The target is a fibronectin type-III domain-containing protein from an arthropod.

Target sequence: MALPYSPTNLRISDVTPTSVYLSWIYDGPIEDLRYFVIQYKAKDSNSNYEEISGVSTHFYTVTKLNPYTEYEFYVLAENHAGRGPPSVPAFMTTGETGD

Starting nanobody, numbered sequentially along the chain: EVQLVESGGGLVQAGGSLRLSCAASGFTGSIIMMYWYRQAPGKEREWVAAISNSGRTFYADSVKGRFTISRDNSKNTVYLQMNSLKPEDTAVYYCNVGVLVSTFLTRQYWGQGTQVTVSS

Predicted complex (target, then binder):
């Protein structure tokens, strides 16, 4: 069984100090697709990537981010064979507090 | 105008190693992602590994621990170090790169492939 395709056109919008809205396109096989996985972290941090799994939509609002912080985001699809290749990453700096 | 040239394929016995390269040229913009895929005779093309411009690496479970992806940004080149090779690794190996060509546009380009054959 082949792994799923990478998601494409990962975009970030609706940026606030603590959240961003992600959207993407998936043109791969859907019959065996389980869900999407979002991975992200603050760019230049030494922390591990945060992970949100079980996403059944082609969009998601990531919350509880630090203000005025640049984040790196990837999306990947998962099926029974495992996780496919990640999307090309998107980057976004969250808003400042008190905006 | 964009060219991706894979090299380093060949014939090797099981348990051996090979190092593949893919050099990218003729593009405008920044290479953000570099991927390796492979296709065995009679099978669908499958993803093998990826590396981002930040240096983060990703591997398919079938190659994790045996293959290492790396890149040299000064040469716009991606590498695949393949160790502990098995006959089931026999395939044509393709590179694919994602290039950011404008603020909102990424393009992906494919190489023509290099043959890897692992004999028992």
């Amino acid at each position: 069984m082949a792994l799923p395709y990478s998601p494409t056109n990962l975009r970030i919008s609706d940026v606030t100090p603590t959240s961003v809205y992600l959207s993407w396109i998936y043109d791969g096989p859907i019959e065996d697709l389980r869900y999407f996985v979002i991975q992200y972290k603050a760019k230049d941090s030494n922390s591990n990537y945060e992970e949100i799994s079980g996403v059944s939509t082609h969009f998601y609002t990531v919350t509880k981010l630090n203000p005025y912080t640049e984040y790196e985001f990837y999306v990947l699809a998962e099926n029974h064979a495992g996780r496919g290749p990640p999307s090309v990453p998107a980057f976004m700096t969250t808003g400042e507090t008190g905006d | 105008e964009v060219q991706l040239v894979e090299s380093g394929g060949g014939l090797v016995q099981a348990g051996g190693s090979l190092r593949l390269s893919c050099a990218a040229s003729g593009f405008t913009g920044s290479i953000i992602m570099m991927y390796w895929y492979r296709q065995a005779p009679g099978k669908e093309r499958e993803w093998v590994a990826a590396i981002s411009n930040s240096g983060r690496t990703f591997y398919a479970d079938s190659v994790k621990g045996r293959f290492t992806i790396s890149r040299d940004n000064s040469k716009n080149t991606v590498y695949l170090q393949m160790n502990s090779l098995k006959p089931e690794d026999t395939a044509v190996y393709y590179c694919n790169v994602g290039v950011l060509v404008s603020t909102f546009l990424t393009r992906q380009y494919w190489g023509q492939g290099t043959q890897v054959t692992v004999s028992s």

All structures and binding effects here are computed rather than measured, so they may be mistaken.

The first step makes S52Y and N53M in the binder's CDR2. S52 rests against target Y74 and hydrogen-bonds to it, while N53 only grazes target F91. Predicted binding is greatly reduced, and the model cannot place the binder reliably. A tyrosine may be too large for the serine's space, though the two mutations cannot be separated.

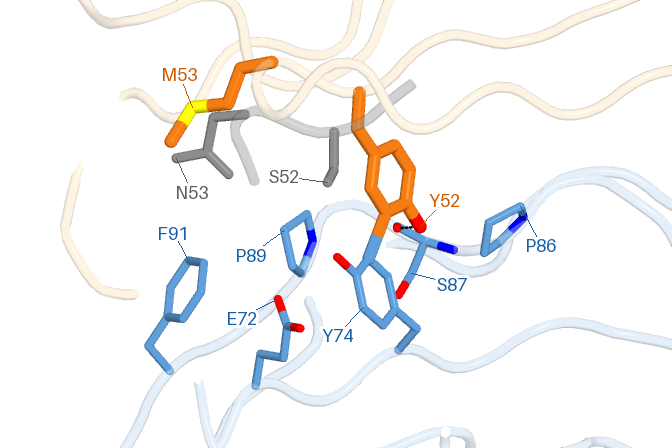
S52Y and N53M near target Y74 and F91, with old side chains gray, new ones orange and target residues blue. The close-ups each come from a single predicted structure, whose polar contacts are dashed; the text counts only contacts that most of the models share.

Next come F58Y in CDR2 and F104D in CDR3. F58 lies against target Y74, L76 and P86, and F104 against target R11. The pair is predicted to weaken binding sharply. The binder shifts, Y58 keeps only P86, D104 hardly reaches target L10 and R11, and binder S52 loses Y74. Both mutations add polarity, which may suit these packing roles poorly.

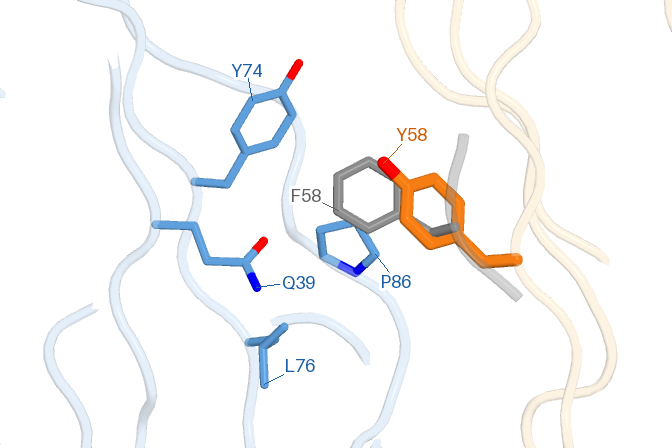
F58Y with target Y74, L76 and P86.

Step 3 combines S54T, T57I and Q108N. In CDR2, S54 hydrogen-bonds to target E72, while T57 and CDR3's Q108 have no lasting contact. Predicted binding is improved, and all three carry into the best design so far. T54 hydrogen-bonds to target E72 and Y74 and nestles against E72 and F91. The other two still make no steady contact, but the gain cannot be assigned to one mutation.

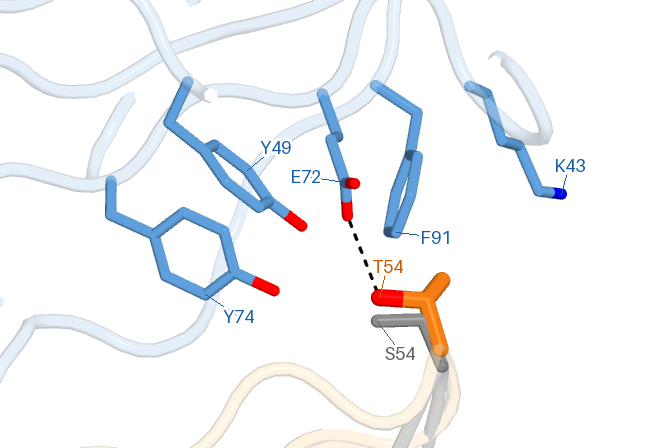
S54T with target E72, Y74 and F91.

Step 4 tries A50E at a CDR2 alanine that sits against target P86. The mutation is predicted to be strongly deleterious, and no dependable binding arrangement emerges. Glutamate probably forces both bulk and charge into a tight, nonpolar spot.

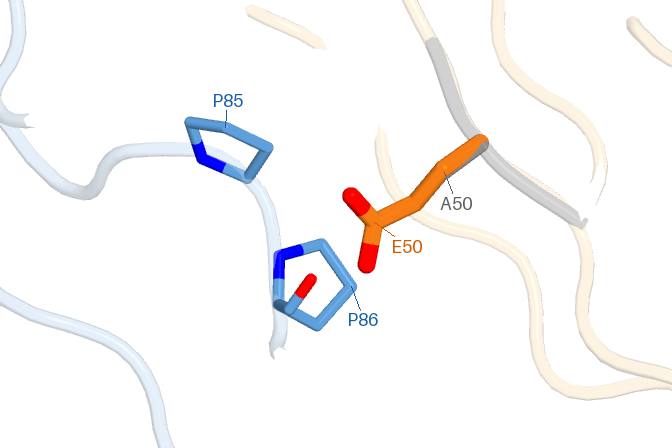
A50E beside target P85 and P86.

Step 5 makes A50I, R56V and F104Q. Binder A50 touches target P86, and F104 touches R11. R56, in CDR2, hydrogen-bonds to target Q39 and lies along Y49 and Y74. The modelled interaction gets much weaker. In a shifted pose, I50 meets P85, V56 has no steady partner, and Q104 pairs backbones with target I12 and touches M92. Crowding at 50 and the loss of arginine's reach are both plausible causes.

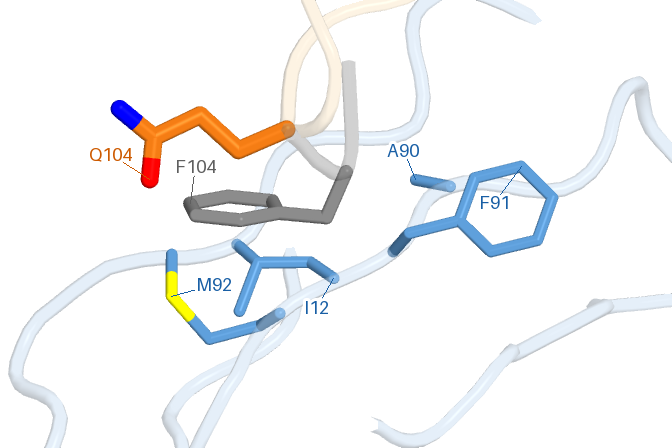
F104Q with target I12 and M92.

Y35Q, T54E and R56D follow. In CDR1, Y35 leans on target P85 and hydrogen-bonds to the P86 backbone. T54 engages target E72, Y74 and F91, and R56 engages Q39, Y49 and Y74. Predicted binding falls steeply, with no trustworthy pose. The new acids could be repelled by target E72, and losing the tyrosine ring may add to the damage.

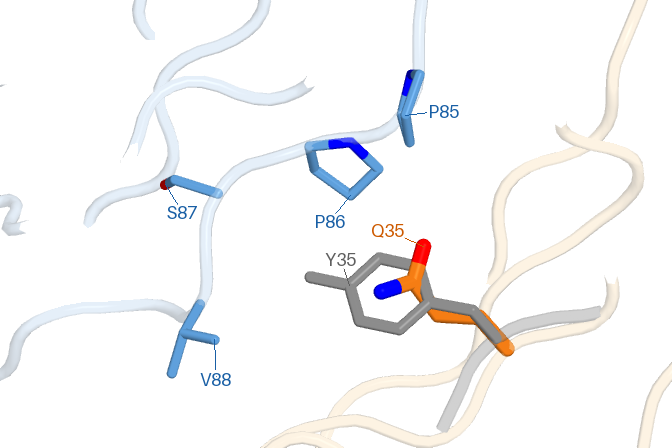
Y35Q with target P85, P86 and V88.

Step 7 pairs I32S in CDR1 with R107K in CDR3. I32 rests on target V88 and P89, whereas R107 has no regular partner. This is predicted to strengthen binding, and both mutations join the best design so far. S32 only skims V88 and P89, and K107 stays out of steady contact, but binder M33 gains target Y74 and F104 gains I12. Removing isoleucine may let the binder settle differently, although lysine could also contribute.

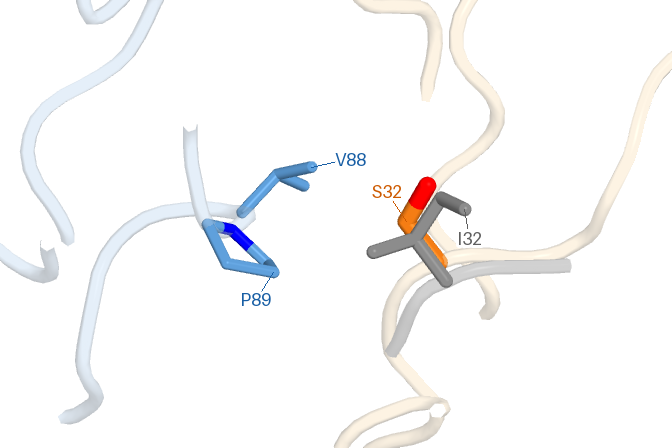
I32S beside target V88 and P89.

Step 8 makes Y35F and F104Y. Y35 contacts target P85 and the P86 backbone, and F104 now touches target R11 and I12. Predicted binding is reduced. F35 keeps P85 but has no hydroxyl for the hydrogen bond, Y104 keeps only R11, and binder M33 loses Y74. The missing bond is a reasonable suspect.

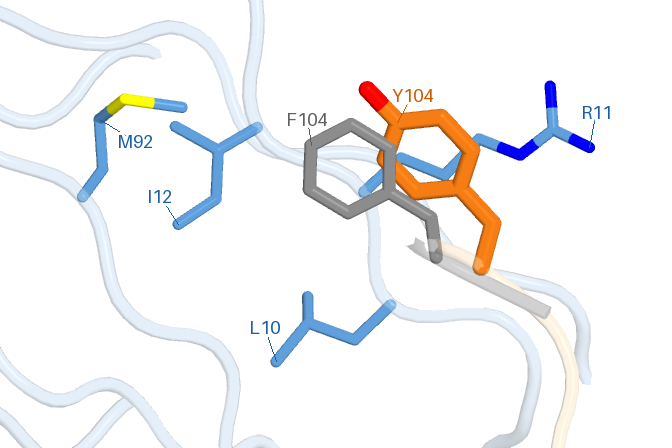
F104Y with target R11 and I12.

In step 9, Y35H alone replaces the tyrosine that holds target P85 and P86. The modelled interaction gets weaker. H35 only brushes the prolines, and the binder's M33 and F104 lose target Y74 and I12, respectively. Histidine can donate a hydrogen bond, but it is probably too short to make this one.

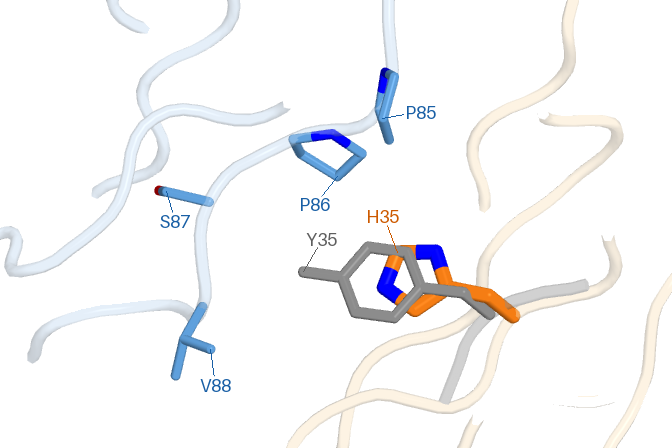
Y35H with target P85 and P86.

Step 10 changes CDR3 with F104Y, L105I and T106I. F104 touches target R11 and I12, L105 grazes N9, and T106 hydrogen-bonds to N9 and touches V88. Predicted binding is essentially unchanged, and the mutations are not kept. Y104 retains R11 and hydrogen-bonds to the I12 backbone, I105 has no steady contact, and I106 keeps only V88. Gains and losses may cancel. Tyrosine is tolerated at 104 here, which adds to the suspicion on Y35F in step 8.

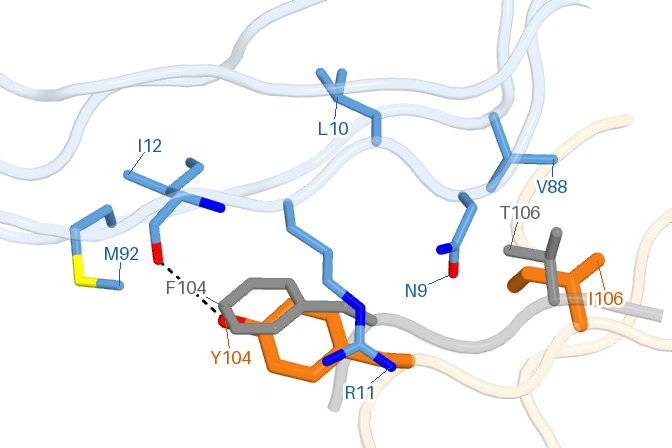
F104Y and T106I with target N9, R11, I12 and V88.

Step 11 introduces A50P and L100Y. A50 sits against target P86, and L100, in CDR3, against V88. The combination is predicted to be highly deleterious, and the binder finds no convincing placement. Proline may distort the strand carrying position 50, or tyrosine may crowd V88.

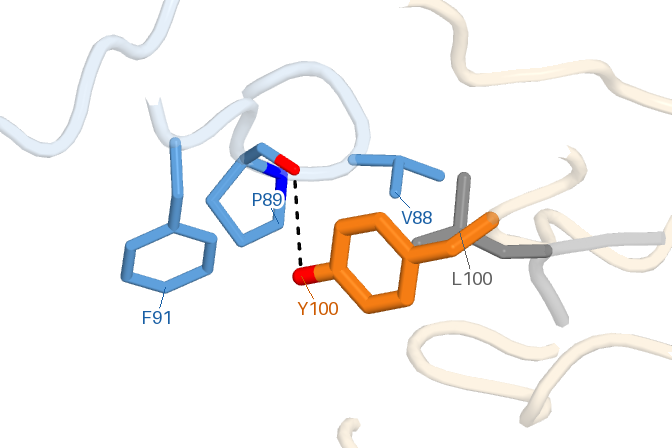
L100Y near target V88, P89 and F91.

Step 12 is the reversion T54S, at the threonine that hydrogen-bonds to target E72 and Y74 and touches F91. It is predicted to be about neutral, and T54 stays. Serine keeps the hydrogen bonds but loses F91, and binder F104 loses I12. The hydroxyl therefore seems to matter more than the methyl group, which cannot simply be credited with the gain in step 3.

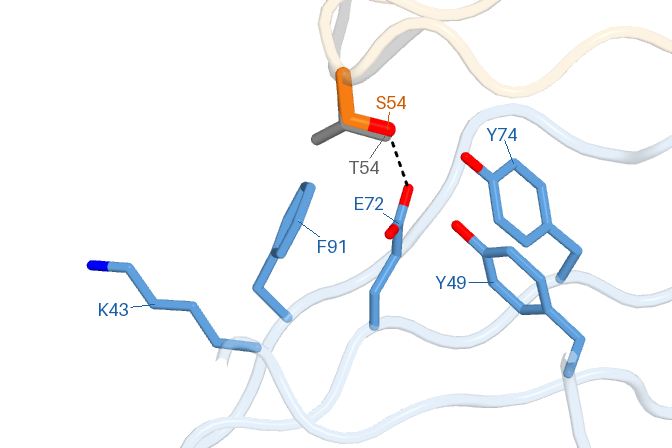
T54S with target E72, Y74 and F91.

F104M then replaces the ring lying against target R11 and I12. It is predicted to weaken binding. M104 pairs backbones with I12 and touches I12 and M92, but the pose moves, and binder M33, W47 and A50 lose target Y74, G84 and P86, respectively. The new CDR3 contacts seem to come at the expense of the central ones.

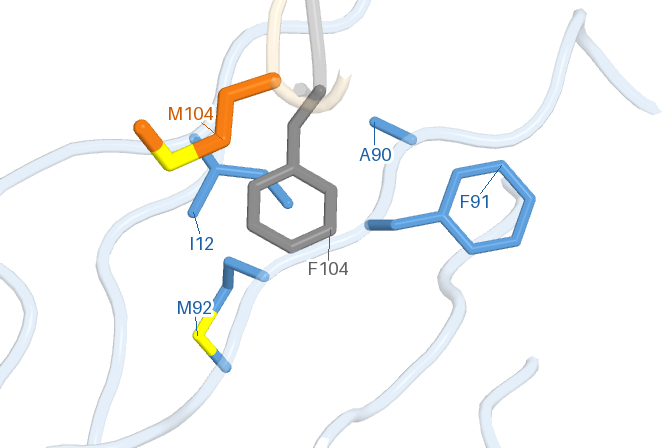
F104M with target I12 and M92.

Step 14 combines T54S with T106S. T54 engages target E72, Y74 and F91, while T106 engages N9 and V88. Predicted binding is greatly reduced. S54 has no steady contact, S106 keeps only V88, and binder M33 loses Y74. Since T54S alone is about neutral, T106S or the combination is probably responsible. The lost N9 bonds are not a full explanation, because step 10 also gives them up.

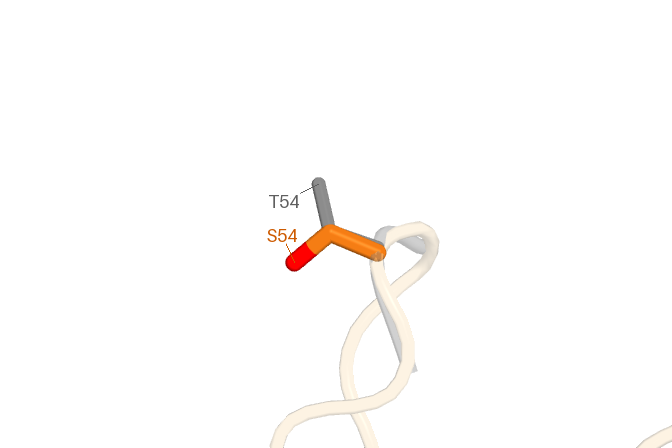
T54S, shown without target residues.

Step 15 tests Y35L, again at the tyrosine meeting target P85 and the P86 backbone. The modelled interaction gets far weaker. L35 scarcely reaches P85, binder M33 loses V88, and F104 loses I12. A greasy side chain apparently cannot stand in for the flat ring and its hydroxyl.

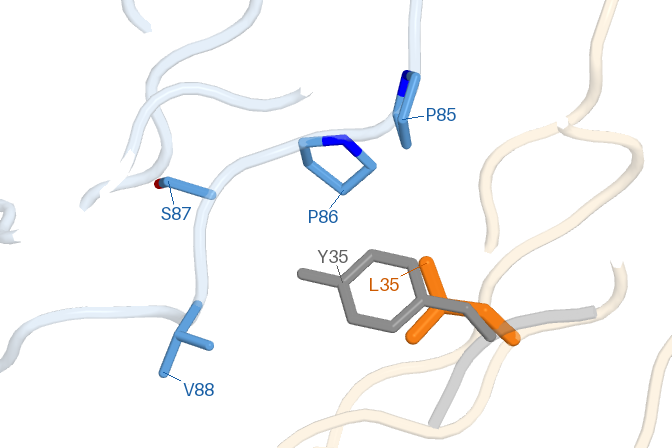
Y35L with target P85, P86 and V88.

Step 16 makes S32I, Y35R and L100I. S32 skims target V88 and P89, Y35 holds P85 and P86, and L100 touches V88. These are predicted to weaken binding greatly, and no reliable pose is found. Y35R is the likeliest cause given the other results at 35, but it is not isolated.

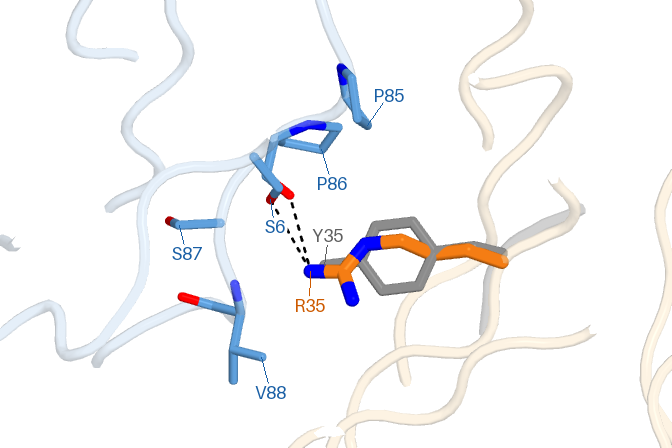
Y35R with target P85, P86 and V88.

In step 17, T54I replaces the residue that hydrogen-bonds to target E72 and Y74 and touches F91. Predicted binding drops sharply. I54 keeps F91 but forms no hydrogen bonds, and binder F104 loses I12. Together with the tolerated serine, this suggests that the site needs a small hydroxyl-bearing residue.

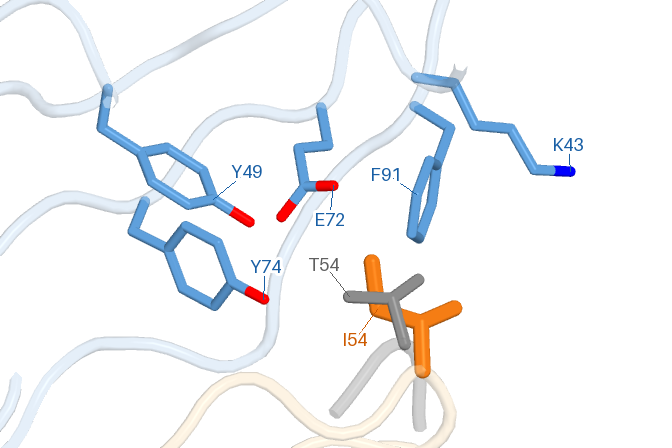
T54I with target E72, Y74 and F91.

Step 18 makes S32L, where serine has only a light touch on target V88 and P89. The mutation is predicted to be beneficial and enters the best design so far. L32 sits firmly against both residues. Binder Y35 adds a hydrogen bond to the V88 backbone, N53 gains target F91 and T54 gains K43, though F104 loses I12. Isoleucine also reached this patch, so leucine's shape, branching farther from the backbone, may matter as well as its hydrophobicity.

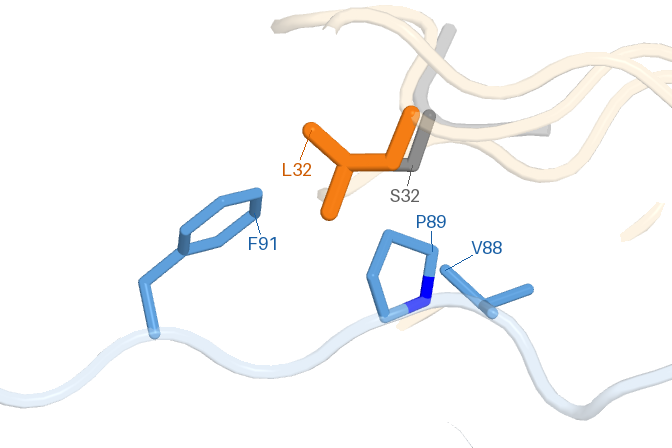
S32L with target V88, P89 and F91.

Step 19 tries Y35K. The tyrosine now lies on target P85 and hydrogen-bonds to the backbones of P86 and V88. Predicted binding is much reduced. K35 makes only glancing contact with target S6, P85 and P86, and binder M33 loses P89. A flexible, charged chain probably cannot cover the proline or position a donor as tyrosine does.

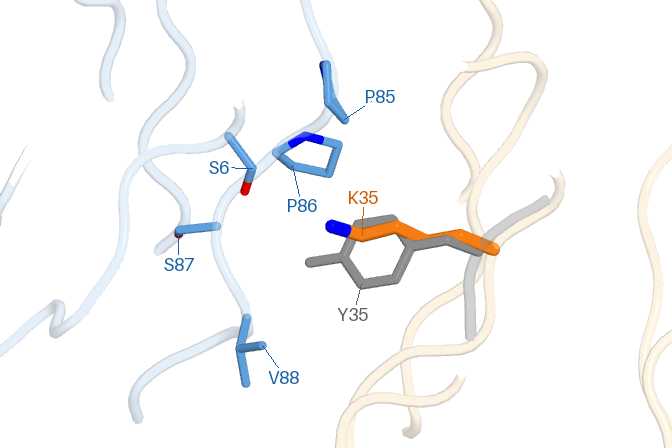
Y35K with target S6, P85, P86 and V88.

The best design overall is the one from step 18, carrying I32L, S54T, T57I, R107K and Q108N. Its modelled interface is confident, and it is predicted to bind far better than the starting nanobody.

Final sequence: EVQLVESGGGLVQAGGSLRLSCAASGFTGSILMMYWYRQAPGKEREWVAAISNTGRIFYADSVKGRFTISRDNSKNTVYLQMNSLKPEDTAVYYCNVGVLVSTFLTKNYWGQGTQVTVSS

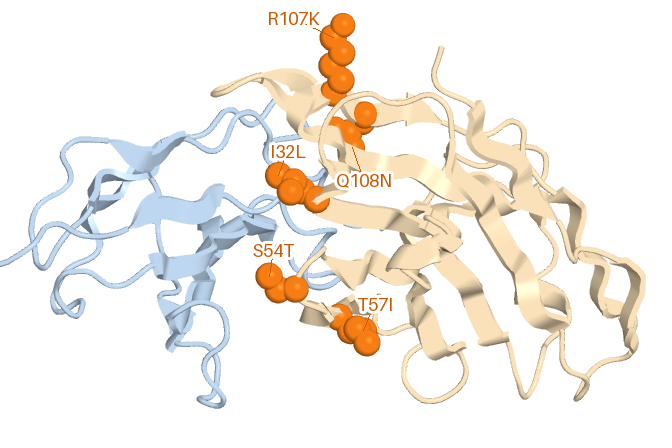
The final complex, with the target pale blue, the binder pale orange and side chains that differ from the start as orange spheres.

The predictions favor a binder that covers the target's proline-rich loop from G84 to P89 with nonpolar and aromatic side chains. That means leucine at 32 and methionine at 33 over V88 and P89, a small alanine at 50 against P86, and tyrosine at 35, whose ring and hydroxyl no tested replacement matches. Binder W47, never varied, covers target L3, G84 and P85.

On the neighboring strands, the favored designs surround target Y74 with binder S52, R56 and F58, and offer target E72 and Y74 a hydroxyl from threonine or serine at 54. The evidence for 52, 56 and 58 is less direct, since they change only alongside other positions. In CDR3, an aromatic residue at 104 seems to help preserve the pose.

The predictions argue against replacing Y35, enlarging or charging position 50, and removing the hydroxyl at 54. Acidic residues near target E72 also look risky, as do new CDR3 contacts that pull the binder away from Y74 and P86.